Edits to a minibinder against a bacterial UBC core domain-containing protein

The target was a bacterial UBC core domain-containing protein: MTPEVEIAIAELKQVFAEHKIDVDPEDQGGAYVVVHDLGIGERYTPSQTWVGFTINFQYPRSDVYPHFIDPDIHRFDGAGFGQGISGPINWHNRNAIQISRRSNHWNPTHDTAAIKLLKVLEWIRKQ

The starting minibinder was: MSIERAIQIALAGANRDSRNYLKRALEENGVSVEEFKEMVRAYDSGLSPEELEEVLAQIEELLN

Predicted complex (target, then binder):
Amino acid sequence: MTPEVEIAIAELKQVFAEHKIDVDPEDQGGAYVVVHDLGIGERYTPSQTWVGFTINFQYPRSDVYPHFIDPDIHRFDGAGFGQGISGPINWHNRNAIQISRRSNHWNPTHDTAAIKLLKVLEWIRKQ
Amino acid sequence: MSIERAIQIALAGANRDSRNYLKRALEENGVSVEEFKEMVRAYDSGLSPEELEEVLAQIEELLN
Repeated sequence: MTPEVEIAIAELKQVFAEHKIDVDPEDQGGAYVVVHDLGIGERYTPSQTWVGFTINFQYPRSDVYPHFIDPDIHRFDGAGFGQGISGPINWHNRNAIQISRRSNHWNPTHDTAAIKLLKVLEWIRKQ
Repeated sequence: MSIERAIQIALAGANRDSRNYLKRALEENGVSVEEFKEMVRAYDSGLSPEELEEVLAQIEELLN
């Protein structure tokens, strides 16, 4: 992994210290990351999911997106998912639903994989 | 843990996931919750006034 990706993972472990985090290095210097048992709110059943994403070797110059969640997740009210959610799809040997939340203004000096995951979780919880 | 990073984390999501990180950062830097809220308000986040007040309310509920 690149030094910048290692720093991103260290921050993820600090912010999400209560959660199991799987890290699998990517050949070019990125990483595949899975954060387990994240709460996504009561609008969903199940209300917890793993969240997976790839940190590209060019990080922090590149955005961290898309994200992937457990394909068994459904809205409790029976409504379909909104725009930016698709699947099922395979990501890193997992069957998943894809969440495509591209940053409007990715800022390489401020935005990190941990910050992005927090933003995506807040977005999911409000849908 | 820097206080500037804590501000950025809170703006991304002041919630159960970030609570312990934020508490440690404030404690390590000797910053009160009230001081932290002022720092967040002053930060150039690009949030609307409404979004900023939501973040500040979340910080208050989470850390007090």

All structures here were computer models, and the effects on binding were predicted from their interfaces rather than measured.

The first candidate, M1Q, was predicted to be neutral. Met1, at the binder's N-terminus, had no consistent partner on the target, and glutamine there only grazed the target's Gln14. Binder Ser18 also lost its contact with target Leu118, without evident cost. The starting design remained the parent sequence.

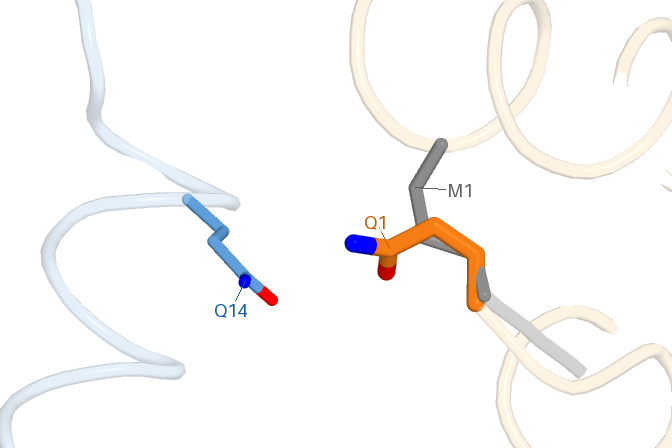
M1Q beside target Gln14, with the old side chain in gray, the new one in orange and the target in blue. Only one of the repeated predictions is pictured each time, with dashes for its possible hydrogen bonds; the text goes by what most predictions agree on, which may be fewer bonds.

G13P, in the loop between the binder's first two helices, gave a predicted gain. Glycine had only brushed the target's Leu118 and Glu122, whereas proline rested against Glu122. Elsewhere, binder Arg5 gained a hydrogen bond to target Thr112, and binder Arg16 and Asn20 settled against target Arg125 and Glu18, respectively, although binder Ala12 left Leu118 and Lys119. Proline may have helped both by adding surface and by restricting a flexible backbone. The edit was carried forward.

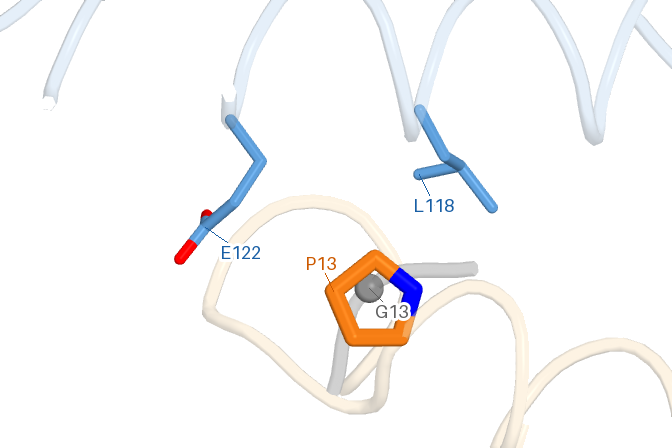
G13P with target Leu118 and Glu122.

Q8M, in the first helix, was predicted to be advantageous. In the parent sequence, Gln8 hydrogen-bonded to His110 in a target loop; methionine lay against that histidine instead. Binder Ala12 regained target Leu118, while binder Arg5 lost its bond to Thr112. A flexible nonpolar chain may suit the histidine ring better than a hydrogen bond that must compete with water. Met8 joined Pro13 in the parent sequence.

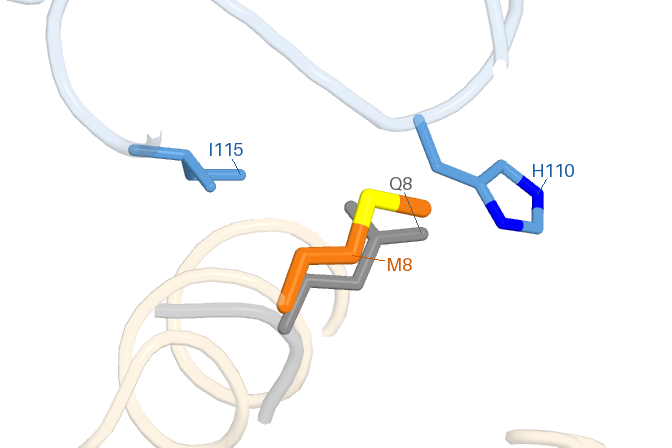
Q8M with target His110 and Ile115.

The predicted effect of D17W, in the second helix, was strongly negative. Asp17 had sat against the target's Phe16 and formed a salt bridge with its Arg125. With tryptophan, the binder could not be placed reliably, so there were no new contacts to interpret. The lost charge and the bulky ring were both plausible causes, and Asp17 stayed.

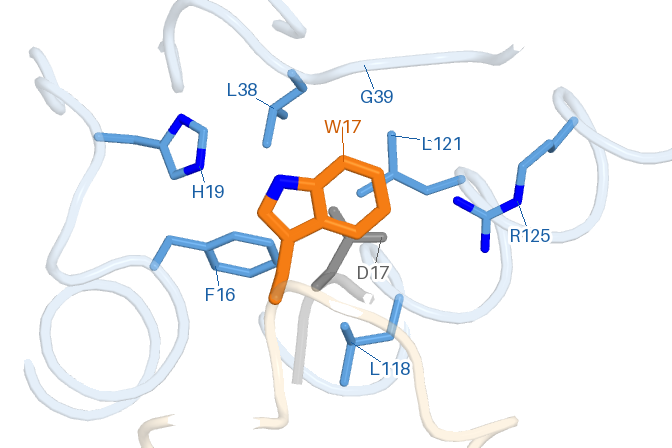
D17W among target residues including Phe16, His19, Leu118 and Arg125.

A12V was predicted to be highly damaging. The binder's loop alanine had nestled against Ile115 and Leu118 on a target helix, and the valine version yielded no trustworthy model of the complex. Although valine matches those neighbours chemically, its branched side chain may have needed more room than the site offered. The edit was dropped.

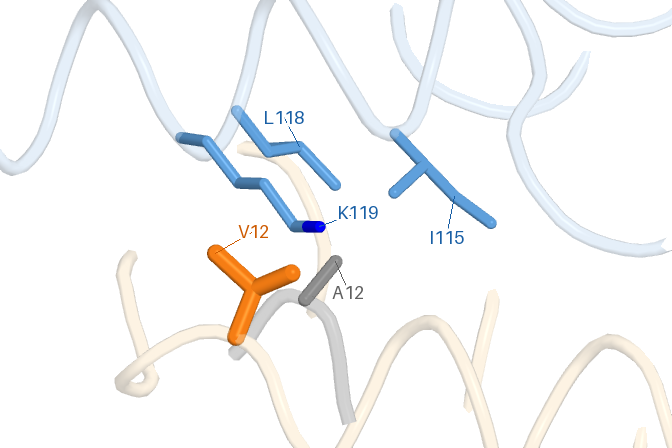
A12V with target Ile115, Leu118 and Lys119.

At the same position, A12F brought a large predicted loss. Phenylalanine reached the target's Leu118, Lys119 and Glu122 but lacked alanine's contact with Ile115. Binder Pro13 and Asn15 both lost their hold on Glu122. Binder Asp17 gained a hydrogen bond to target His19, and binder Arg16 no longer sat near the like charge of target Arg125, but these changes did not compensate. Together with valine, this suggested that the loop needed a small residue here, and alanine was retained.

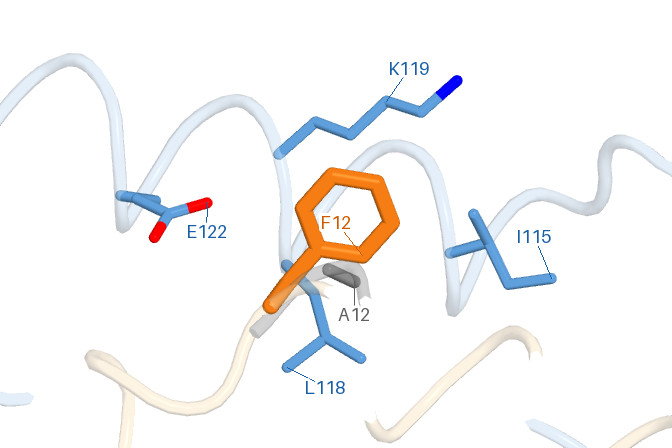
A12F with target Ile115, Leu118, Lys119 and Glu122, the old binder superimposed on the new pose.

R5L, in the first helix, was predicted to destabilize the complex severely. Arg5 had made a salt bridge with Glu11 on a target helix. Leucine cannot pair with a carboxylate, and no dependable binding arrangement emerged for this candidate. The charge pair may therefore have helped to orient the binder. The parent sequence kept its arginine.

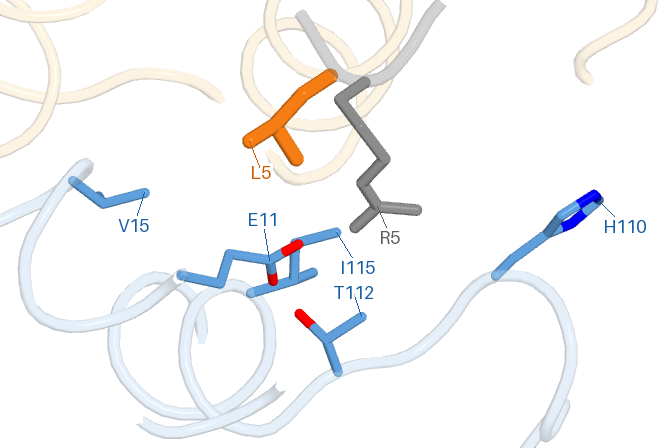
R5L with target Glu11, Val15, His110, Thr112 and Ile115.

R16D, in the second helix, produced a large predicted gain. Arg16 had lain against the target's Arg125, putting two positive charges close together. Aspartate made no persistent target contact, so the benefit probably came from relieving that repulsion. The surroundings also shifted: binder Pro13 reached target Lys119, and binder Asp17 traded its salt bridge with Arg125 for packing and a hydrogen bond with target His19. Binder Ile9 lost target Leu118, and binder Asn15 lost its bond to Glu122. This candidate became the parent sequence.

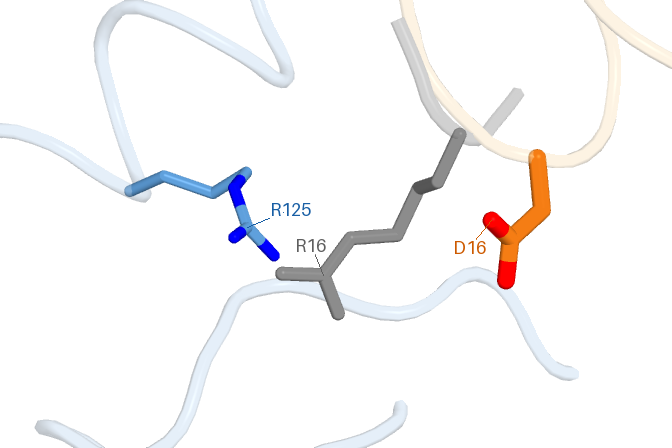
R16D beside target Arg125.

For P13T, the predicted effect was sharply negative. Threonine kept proline's contacts with the target's Lys119 and Glu122 and added Leu118. However, binder Ala12 shifted from target Ile115 and Leu118 to Lys119, and binder Ile9 came off target Val15. A hydrogen bond from binder Arg5 to the target's His110 backbone and a restored salt bridge from binder Asp17 to Arg125 did not make up the difference. Proline, which was kept, may have held the loop in a shape that seated its hydrophobic neighbours.

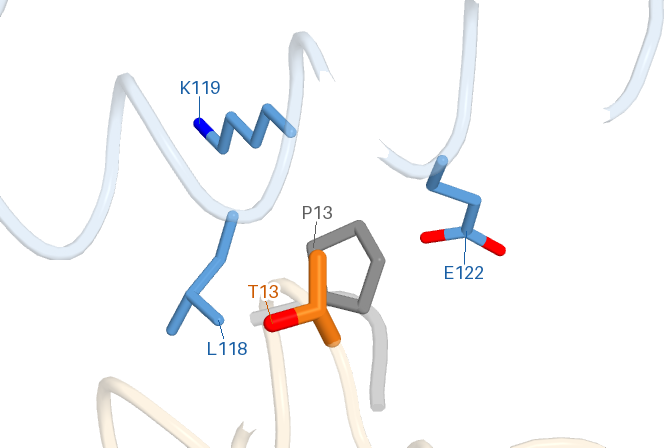
P13T with target Leu118, Lys119 and Glu122.

D44N was predicted to be harmless. Neither aspartate nor asparagine at this binder loop position engaged the target consistently, which fitted the indifference to removing the charge. The parent sequence was unchanged.

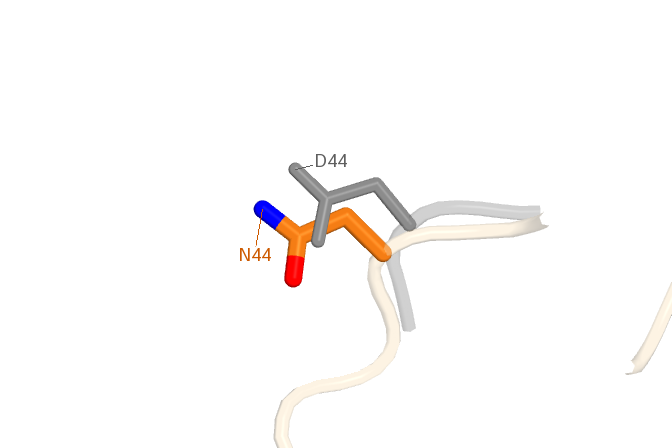
D44N, with no target residue near enough to be shown.

S18N, in the second helix, was predicted to be very harmful. Serine and asparagine both touched the target's Leu118, but after the edit the neighbouring binder Asp17 no longer packed against target His19. A larger polar amide may have fitted poorly beside the leucine and disturbed that neighbour. Serine stayed.

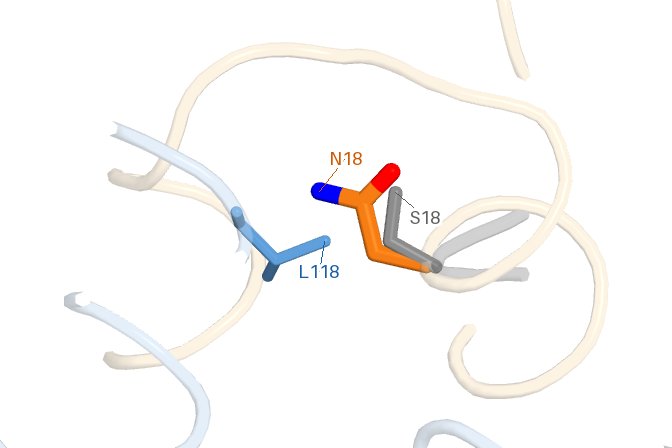
S18N beside target Leu118.

Y21F, further along that helix, led to a predicted loss. Both rings lay against the target's Gln14 and Val15, so the contacts did not explain the difference. The only chemical change was removal of the hydroxyl, which may have suited a partly polar setting. The edit was not kept.

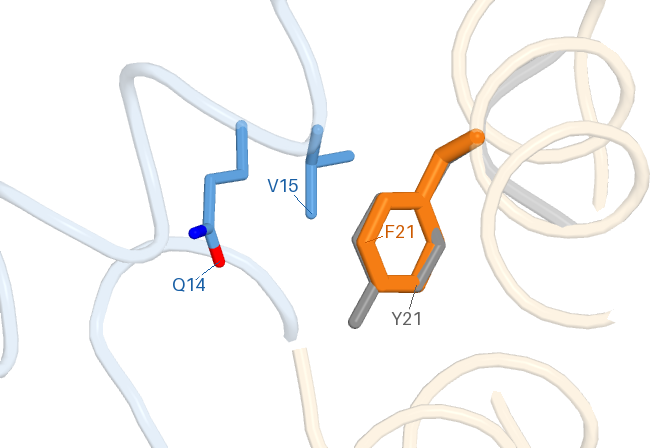
Y21F with target Gln14 and Val15.

R5K was predicted to be tolerated, with no real change. Lysine preserved the salt bridge to the target's Glu11 and also leaned against that residue. Set beside the leucine result, this suggested that the position needed a positive charge more than arginine's particular shape. Arg5 remained in the parent sequence.

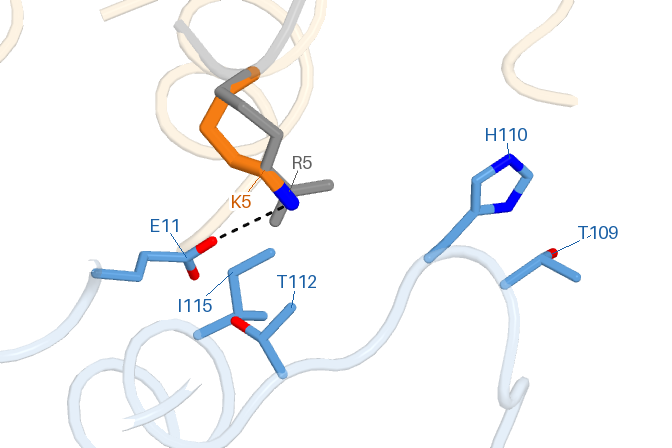
R5K with target Glu11, Thr109, His110, Thr112 and Ile115.

D17E was predicted to destabilize the complex greatly. Like aspartate, glutamate contacted the target's Phe16 and His19 and hydrogen-bonded to the histidine. Elsewhere, binder Ala12 lost target Ile115, while binder Ile9 gained Leu118. These modest changes hardly accounted for so large an effect, though the extra methylene may have nudged the binder out of register. The candidate was set aside.

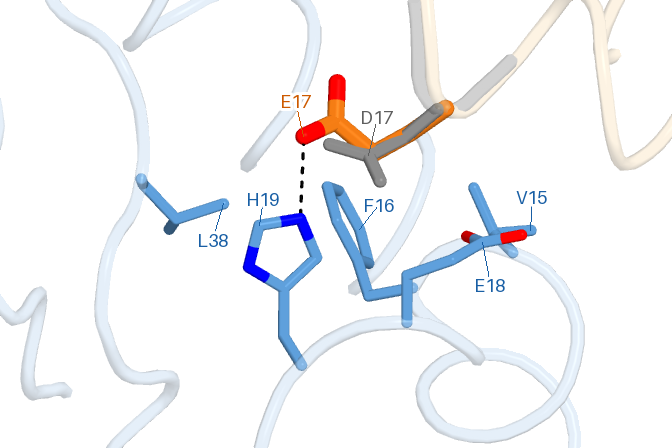
D17E with target Val15, Phe16, Glu18, His19 and Leu38.

With D17F, there was a large predicted loss. Phenylalanine spread across the target's Phe16, Leu38, Leu118, Leu121 and Arg125, but gave up aspartate's interactions with His19. Binder Ile9 lost target Val15, even as binder Arg5 bonded to the target's His110 backbone and binder Asp16 paired with Arg125. Tryptophan, glutamate and phenylalanine are all larger than aspartate, so a compact fit seemed to matter more than either charge alone or hydrophobic coverage. Asp17 was retained.

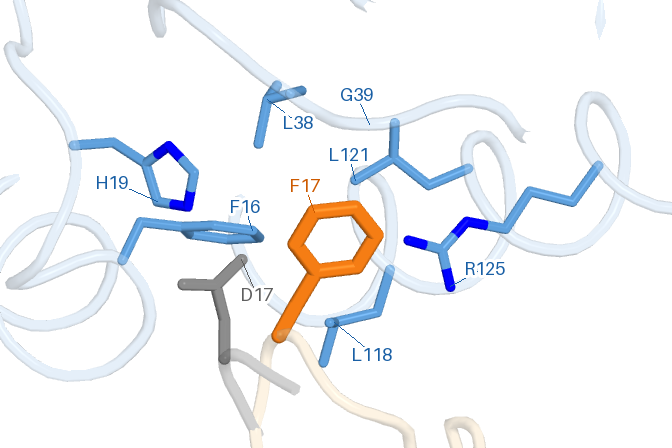
D17F among target residues including Phe16, His19, Leu38, Leu118, Leu121 and Arg125.

The predicted effect of S18V was negligible. Valine met the target's Leu118 as serine had, and binder Pro13 picked up a contact with the same leucine. Since valine is close to asparagine in size, the earlier loss at this position more likely reflected the amide's polarity or shape than bulk alone. The parent sequence kept Ser18.

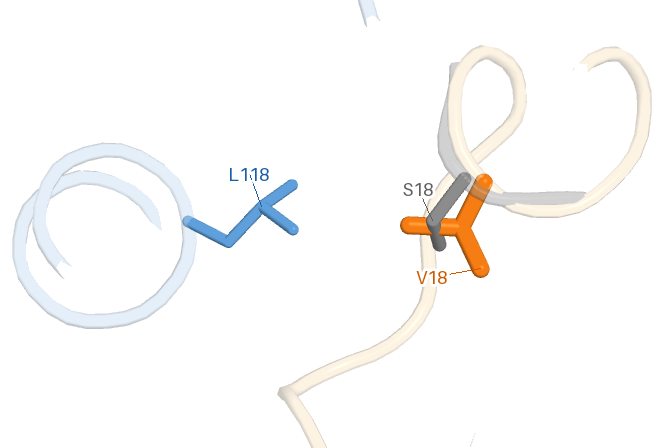
S18V beside target Leu118.

N15D, in the loop before the second helix, was predicted to be severely damaging. Asn15 had made only glancing contact with the target's Phe16, Leu118 and Leu121, and with aspartate the binder's position on the target was uncertain. A negative charge may have been costly beside those hydrophobic residues, with target Glu122 and the binder's own Asp16 and Asp17 nearby. The edit was discarded.

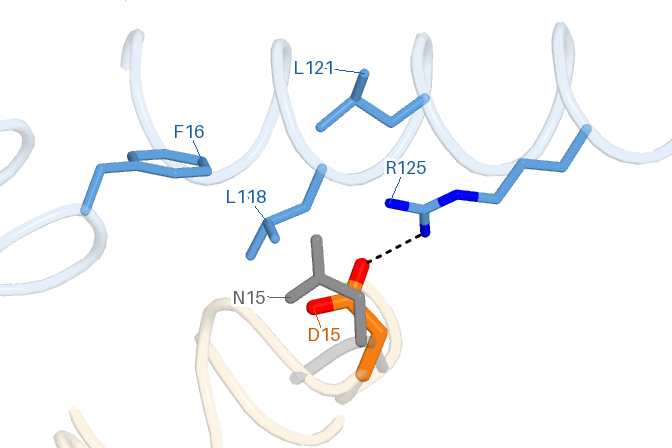
N15D with target Phe16, Leu118, Leu121 and Arg125.

The best design overall carried Q8M+G13P+R16D, had a confidently modelled interface and showed a large predicted gain over the start: MSIERAIMIALAPANDDSRNYLKRALEENGVSVEEFKEMVRAYDSGLSPEELEEVLAQIEELLN

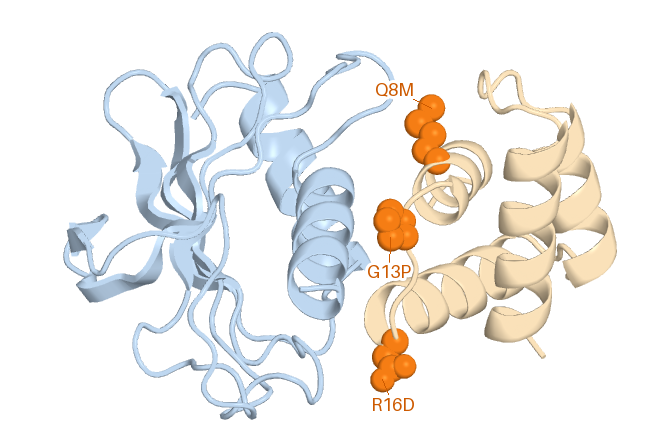
The final complex, with the target in pale blue, the binder in pale orange and the side chains that differ from the start as orange spheres.

Taken together, the predictions favored a binder that covered the target's hydrophobic Val15, Ile115 and Leu118 with closely fitting side chains. Binder Ile9 lay on Val15 and Ile115, a small Ala12 on Ile115 and Leu118, and serine or valine at position 18 on Leu118. Proline was preferred at position 13, against target Lys119 and Glu122. Around this patch, the models favored arginine or lysine at position 5 for target Glu11, methionine at 8 for His110, a short aspartate at 17 for Phe16 and His19, and tyrosine at 21 for Gln14 and Val15. Binder Arg24 hydrogen-bonded to the target's Gln14 backbone, although neither it nor Ile9 was tested by an edit.

The predictions argued against a positive charge at binder position 16 near target Arg125, loss of the positive charge at 5, and a negative charge at 15. They also disfavored larger residues at 12 or 17, threonine at 13, asparagine at 18 and phenylalanine at 21, even when the replacement touched as much of the target or more.